# Reading the interface of a minibinder for scon-3

The starting design is a helical minibinder of 90 residues, modelled against the E3 ubiquitin ligase complex SCF subunit scon-3 from Tephritidae. Every structure and binding effect described here is computed, not measured.

Target sequence: MALNDLKIRTKDGEVLGTREILFEKSHVVQEAKKVTDQDGCISLNKITSNILRRIIIWAEKCEDESYNLDNINMEKWKQQFLDVDNETLFQIISAADDLHQKELVNRAITKVARGISDKSAPEIAKYFNLRSKNVHL

Starting binder: SREELEELLMRLVRRIVRGDMDHEDAAEELAEHGYENKNKYALIAAILAAFLRENPEARELFLSDDDSPESRAVREKIREIIRILIEEMR

In silico complex, binder last:
Amino acid sequence: MALNDLKIRTKDGEVLGTREILFEKSHVVQEAKKVTDQDGCISLNKITSNILRRIIIWAEKCEDESYNLDNINMEKWKQQFLDVDNETLFQIISAADDLHQKELVNRAITKVARGISDKSAPEIAKYFNLRSKNVHL
Amino acid sequence: SREELEELLMRLVRRIVRGDMDHEDAAEELAEHGYENKNKYALIAAILAAFLRENPEARELFLSDDDSPESRAVREKIREIIRILIEEMR
């Protein structure tokens, strides 16, 4: 396993470790690196630990498997990675964009687009529904 | 205003669909208009552009210069989806 040389404190306070090189192109990460806390962690205050963990898994897996050239199994893995509910999918889109994970962003956006392609506007509202009464608790 | 944001997003979707910009360019333009949630709104435009890419008949009507009932219906559907995504992704 490669050395974890970046520690990130999430919105919910959990600390996750990863390889800095995987996120060096992220402007959000570079700005956060200007200020570390007393534990040596950078802070990403908009991203929960659940979502950050998923994105770290994606980025490390894609880096580690690039050497093996098994494109069919990786393609299936990438499709299964996005087999999540819509709330999680939108959170992944936002966080992956912040973390400059371009392939993940594009795949997740395409999945949303395909999920609404055969639906009317009322059906789309229901599909994303909108737990408007409860969604922000 | 929300109406100004919706009209800006409609213009950005059109330009992304045509290939004149990507969503990172759209985020920069949103920032120039003072929107702090620029990245979120740019991603909304990218989703709508991807939707239109997956639906070529809707794309043609969306891009049309005419004022047919069909073209108006598609443009209004896109605007309604924009409203939904603004609320869902806030």
């Amino acid at each position: 396993m490669a050395l974890n040389d970046l520690k990130i404190r999430t919105k919910d306070g959990e600390v996750l470790g990863t390889r800095e090189i995987l996120f060096e192109k992220s402007h959000v990460v570079q700005e956060a690196k200007k200020v570390t806390d007393q534990d040596g962690c950078i802070s990403l205050n908009k991203i929960t630990s659940n979502i950050l963990r998923r994105i770290i898994i994606w980025a490390e897996k894609c880096e580690d498997e690039s050497y093996n050239l098994d494109n069919i199994n990786m393609e299936k893995w990438k499709q299964q990675f996005l087999d999540v509910d819509n709330e999680t999918l939108f959170q992944i889109i936002s966080a992956a964009d912040d973390l400059h994970q371009k392939e993940l962003v594009n795949r997740a956006i395409t999945k949303v687009a395909r999920g609404i392609s055969d639906k009317s506007a009322p059906e789309i509202a229901k599909y994303f529904n909108l737990r408007s009464k409860n969604v922000h608790l | 205003s929300r109406e100004e944001l919706e009209e800006l997003l409609m213009r950005l979707v059109r330009r992304i669909v045509r290939g004149d910009m990507d969503h990172e360019d759209a985020a920069e333009e949103l920032a120039e208009h003072g929107y702090e949630n620029k990245n979120k709104y740019a991603l909304i435009a990218a989703i709508l552009a991807a939707f239109l890419r997956e639906n070529p008949e809707a794309r043609e009507l969306f891009l049309s210069d005419d004022d047919s009932p069909e073209s108006r219906a598609v443009r209004e559907k896109i605007r309604e989806i924009i409203r939904i995504l603004i609320e869902e992704m806030r």

The binder sits on the target mainly through two helices. On helix 3, L43 meets target I93 and D97, I47 meets target I109 and V112, and F51 lies against target I116 and S117. Binder E54 forms a salt bridge with target R114. On helix 5, E80, I81, I84, L85 and M89 cover a largely nonpolar surface made of target F90, A121, I124, A125 and F128. Hydrogen bonds join binder H23 to target D97, binder N55 to target S117, and binder K77 to the backbone of target K119.

Each trial changes the binder and compares it with the parent sequence, meaning the best design so far.

## 1. N55P

Problem: What does N55P do in the loop after helix 3?

Solution: Predicted affinity is far lower. N55 makes a hydrogen bond to target S117, whereas the proline variant cannot be placed reliably on the target. Proline lacks the side-chain amide and restricts the backbone, and either effect could be responsible.

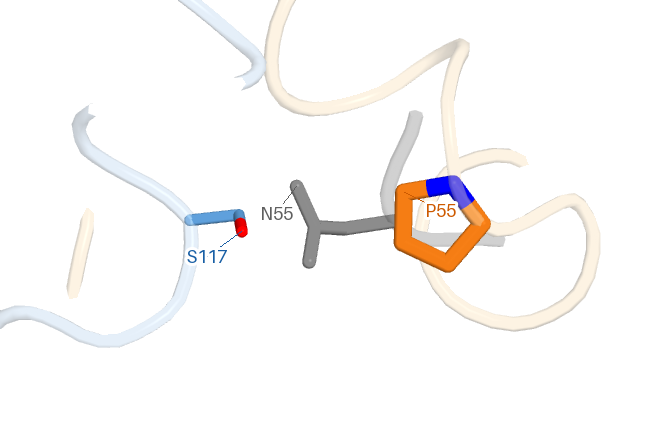
N55P beside target S117, with the old side chain gray, the new one orange and target residues blue. These views use one predicted model apiece and draw its polar contacts as dashes; a bond that most other predictions lack is treated as absent in the text.

## 2. R90K

Problem: How does R90K, at the binder's last residue, compare?

Solution: It ranks about the same and is not kept. Neither side chain holds a steady contact with the target, and both are positively charged. Elsewhere, binder I84 gains contact with target L130, without evident benefit.

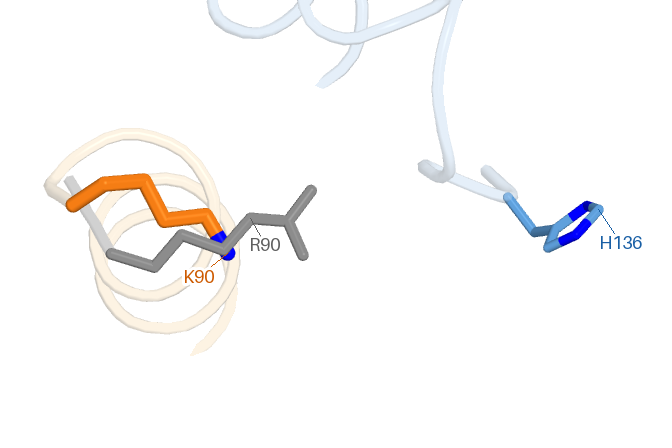
R90K on the binder, with target H136.

## 3. R53E

Problem: What follows when R53E reverses a charge on helix 3?

Solution: The change is predicted to improve binding and enters the parent sequence. Neither arginine nor glutamate touches the target steadily, so contacts do not explain the gain. A longer-range electrostatic effect is one possibility.

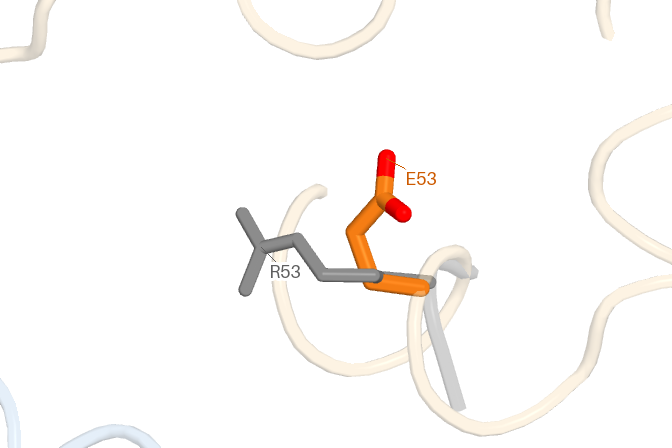
R53E, with no target residue close enough to draw.

## 4. D20E and I78V

Problem: How does the design fare with D20E in a loop and I78V on helix 5?

Solution: It ranks better, and both changes are carried forward. One lengthens an acidic side chain and the other shortens a nonpolar one, but neither position has a steady target contact before or after. The cause is unclear, and neither change can be credited alone.

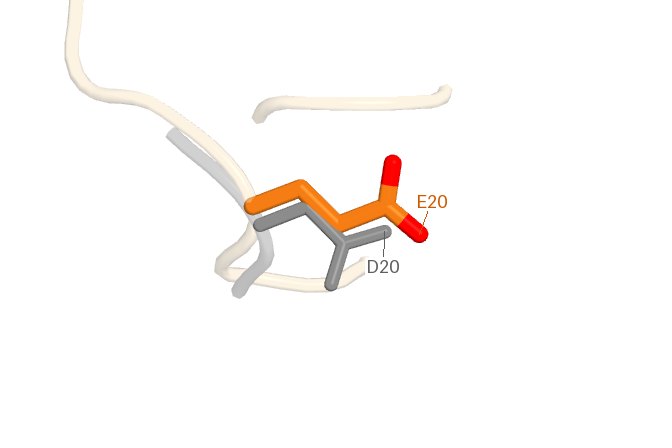
D20E, with no target residue near enough to show.

## 5. F51I

Problem: What is the effect of F51I, which replaces an aromatic ring on helix 3 with a branched side chain?

Solution: The calculation strongly disfavors it. Isoleucine keeps the phenylalanine's partners, target I116 and S117, and adds target A113. More neighbors need not mean a better fit: the broad ring probably covers this surface in a way that isoleucine cannot.

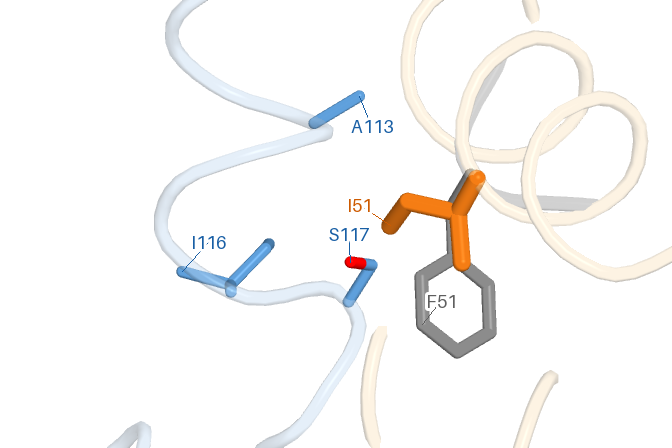
F51I with target A113, I116 and S117.

## 6. F51V

Problem: Where does F51V, with a smaller side chain at the same position, rank?

Solution: It ranks far worse than the parent sequence. Valine touches target A113 and I116 but loses the ring's contact with target S117. Both valine and isoleucine are smaller than phenylalanine and branch next to the backbone, which suggests that size and shape matter here beyond being nonpolar.

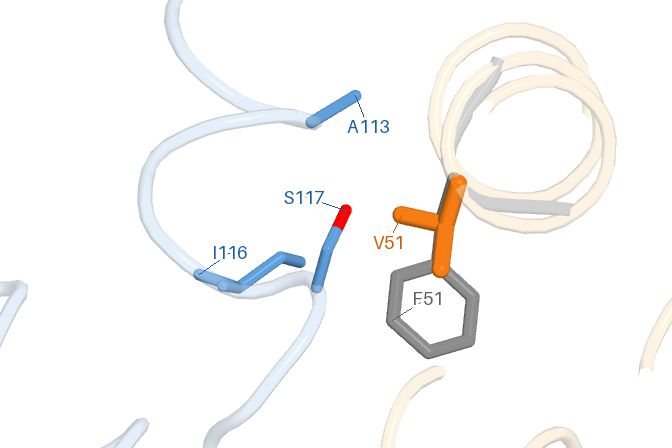
F51V with target A113, I116 and S117.

## 7. N55E

Problem: What happens when N55E puts an acid in the loop after helix 3?

Solution: This is expected to reduce affinity sharply. The hydrogen bond to target S117 gives way to glancing contact with target S117 and D118. Glutamate's side chain cannot donate a hydrogen bond and may be repelled by that aspartate. As with proline, losing the short amide is a plausible cause.

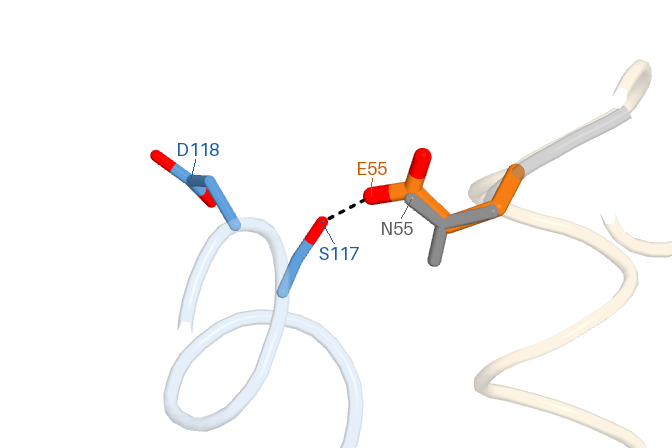
N55E near target S117 and D118.

## 8. E54M

Problem: How does E54M, which removes a charge from helix 3, affect the prediction?

Solution: Predicted affinity is much lower. E54 rests against target R114 and forms a salt bridge with it. Methionine touches target T110, A113 and R114 but cannot pair with the charge, and its added nonpolar contact apparently does not compensate.

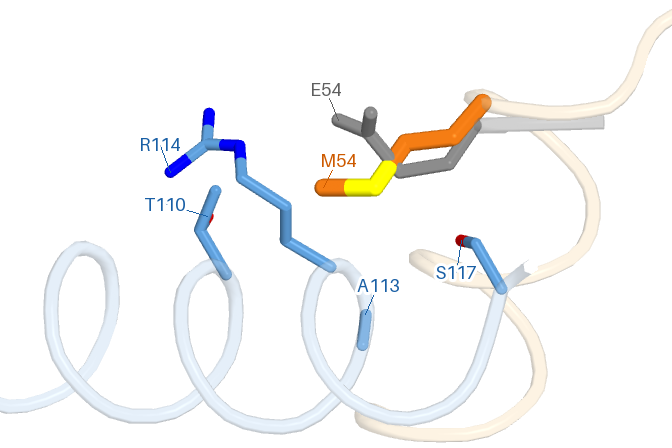
E54M with target T110, A113, R114 and S117.

## 9. F51L and M89L

Problem: What comes of combining F51L on helix 3 with M89L on helix 5?

Solution: The pair is predicted to impair binding severely. In the parent sequence, F51 lies against target I116 and S117, and M89 against target F90. The variant has no dependable bound arrangement. Losing the ring would fit the other results at position 51, but M89L may also contribute.

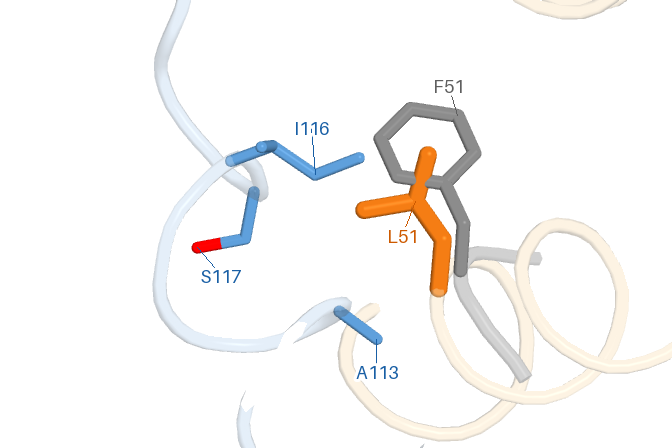
F51L with target A113, I116 and S117.

## 10. E88A

Problem: What does trimming a side chain on helix 5 with E88A do?

Solution: Predicted affinity is far higher, and A88 joins the parent sequence. Glutamate touches target F128, while alanine fits against both target F90 and F128. Binder I84 also gains target V135, and binder E87 gains target L130. Replacing a charge beside aromatic rings with a small, helix-friendly residue may let helix 5 settle more snugly.

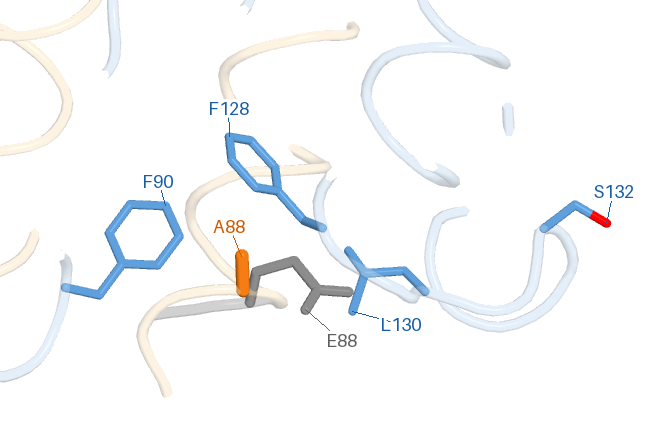
E88A with target F90, F128, L130 and S132.

## 11. E80Y

Problem: How does the calculation treat E80Y, an aromatic replacement on helix 5?

Solution: It shows no clear preference, so E80 stays. Tyrosine keeps the contacts with target A121 and L137, reaches target V135 and forms a hydrogen bond to the backbone of target A121. Meanwhile binder I84 loses target A121, so gains and losses may cancel.

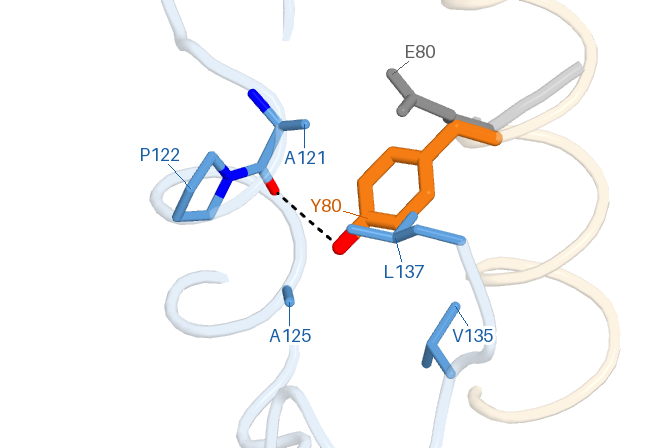
E80Y with target A121, V135 and L137 among its neighbors.

## 12. I47A

Problem: What does trimming a side chain on helix 3 with I47A do?

Solution: The variant ranks far worse. I47 nestles against target I109 and V112, and with alanine the binder's placement becomes uncertain. A lone methyl group is probably too short to fill this hydrophobic patch.

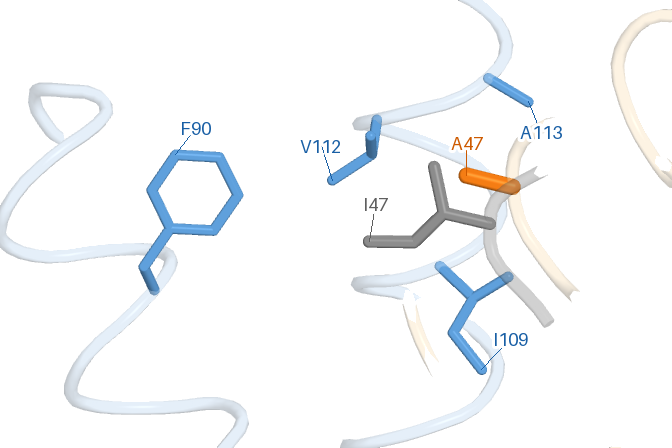
I47A with target F90, I109, V112 and A113.

## 13. K40L

Problem: What follows when K40L makes a position on helix 3 nonpolar?

Solution: Predicted affinity is essentially unchanged, and K40 remains. Neither residue engages the target steadily, although binder I84 picks up target L130. A hydrophobic side chain presumably offers little without a surface to bury against.

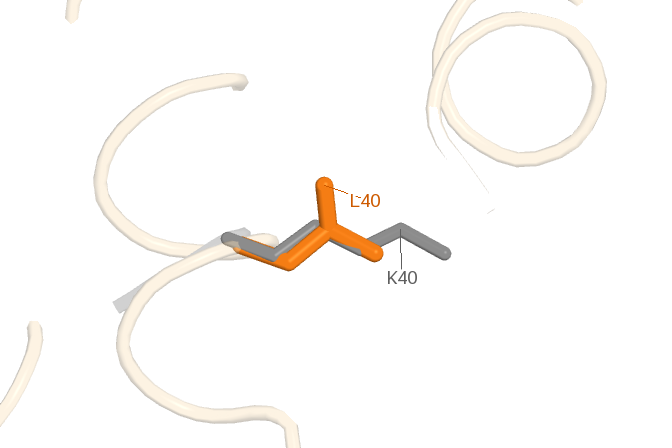
K40L, with no target residue within drawing range.

## 14. R2E and R14K

Problem: How do R2E and R14K, both on helix 1, fare together?

Solution: They rank about level with the parent sequence and are not retained. Both positions lack steady target contacts before and after. Target V135 trades its contact with binder I84 for one with binder E87, with no apparent net effect.

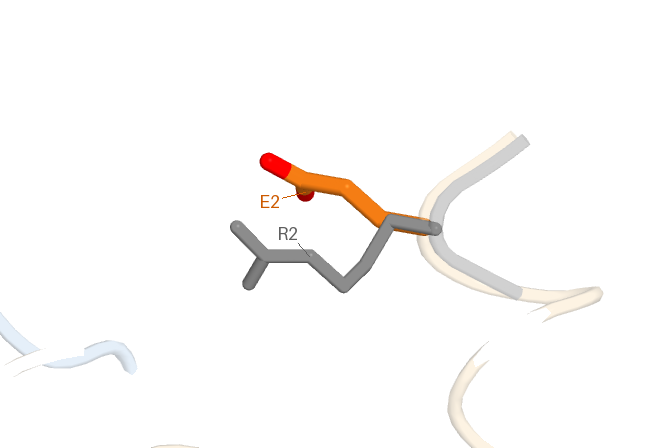
R2E, with no target residue close enough to appear.

## 15. E54Y

Problem: What is the result of placing a ring on helix 3 with E54Y?

Solution: Expected affinity stays about the same, and E54 is kept. Tyrosine gives up the salt bridge but lies against target T110 and R114, so the charge pair appears replaceable. A polar aromatic ring may suit arginine's flat charged group better than methionine does, though methionine is tested in an earlier parent sequence.

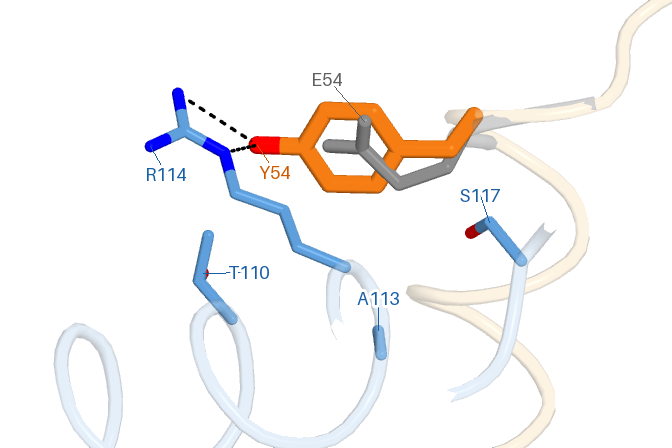
E54Y with target T110, A113, R114 and S117.

## 16. I47L

Problem: How does I47L, which moves a side-chain branch on helix 3, compare?

Solution: It is strongly disfavored by the calculation. Leucine touches target I109 and V112, just as isoleucine does. On helix 5, however, binder A88 exchanges target F90 for target L130, and binder E87 loses target L130. The shape of residue 47 may therefore influence how the whole binder sits.

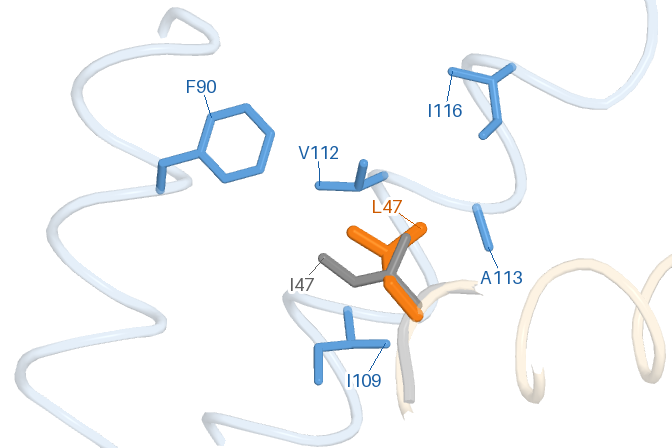
I47L with target F90, I109, V112, A113 and I116.

## 17. R83M and A88T

Problem: What do R83M and A88T do together on helix 5?

Solution: Predicted binding hardly moves, and neither is adopted. Binder residue 83 goes from grazing target V135 to grazing target L137. Threonine keeps alanine's contacts with target F90 and F128, while binder I84 loses target V135. Position 88 seems to accept another small, uncharged residue, at least in this pairing.

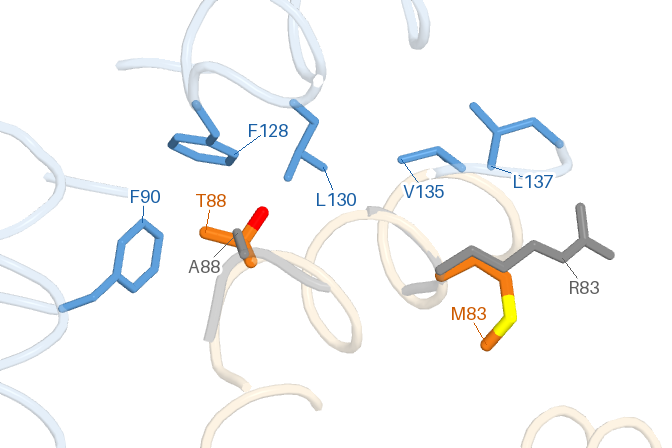
A88T and R83M with target F90, F128, L130, V135 and L137.

## 18. L85G

Problem: What happens when L85G removes a side chain from helix 5?

Solution: A large drop in affinity is predicted. Leucine spans target F90 and F128, whereas glycine only brushes the latter. Binder I84 also loses target A121 and V135, and binder E87 loses target L130. Glycine probably leaves a gap and may loosen the helix.

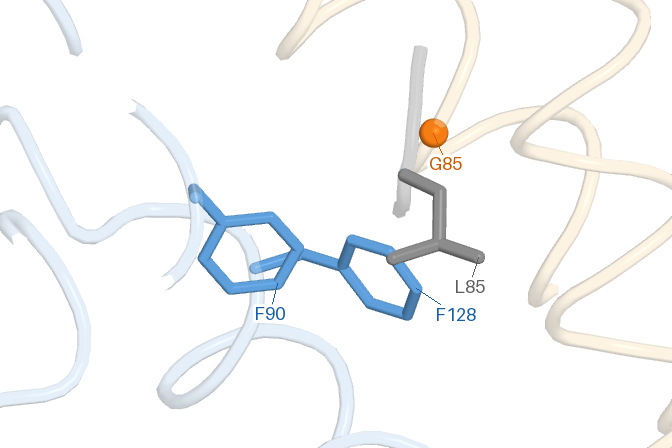
L85G with target F90 and F128.

## 19. E24K and L85W

Problem: How does the design respond to E24K on helix 2 with L85W on helix 5?

Solution: It ranks far worse. In the parent sequence, E24 forms a salt bridge with target K102, and L85 meets target F90 and F128. No trustworthy complex emerges for the variant. Lysine could repel target K102 and tryptophan could crowd the rings, but the effects cannot be separated.

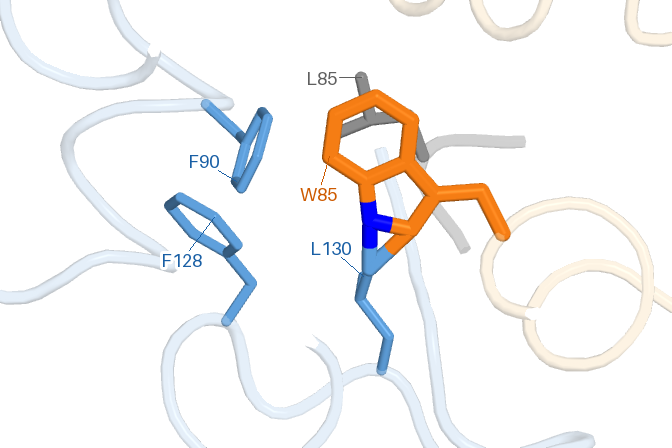
L85W with target F90, F128 and L130.

## What the predictions favor

The best design carries D20E, R53E, I78V and E88A. It ranks far better than the start, and its interface is modelled with confidence.

Final binder: SREELEELLMRLVRRIVRGEMDHEDAAEELAEHGYENKNKYALIAAILAAFLEENPEARELFLSDDDSPESRAVREKVREIIRILIEAMR

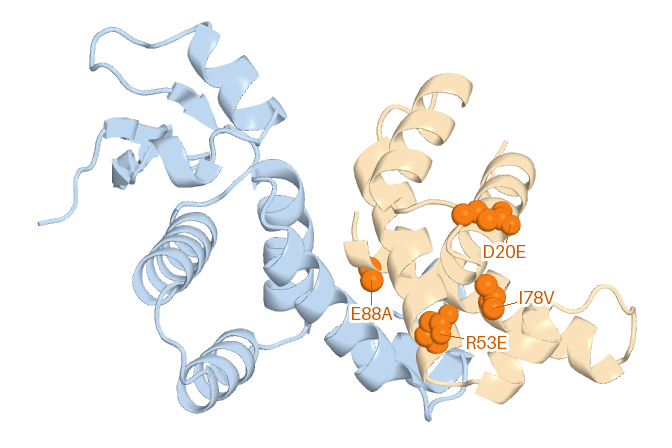
The final complex, with the target pale blue, the binder pale orange and side chains that differ from the start as orange spheres.

On helix 3, the predictions favor specific nonpolar shapes: isoleucine at 47 against target I109 and V112, and phenylalanine at 51 against target I116 and S117. Glutamate or tyrosine suits position 54, beside target R114. Asparagine is preferred at 55, although its starting hydrogen bond is not among the final design's contacts.

On helix 5, they favor leucine at 85 and a small, uncharged residue at 88, both facing target F90 and F128. Binder L43, I81, I84 and M89 extend the nonpolar interface, and binder H23, E24 and K77 supply polar links, though none of these is varied alone.

The calculations argue against smaller aliphatic residues at 51, alanine or leucine at 47, methionine at 54, proline or glutamate at 55, and glycine at 85. They also favor keeping glutamate out of position 88, so that the target's aromatic pair meets compact, well-fitting side chains.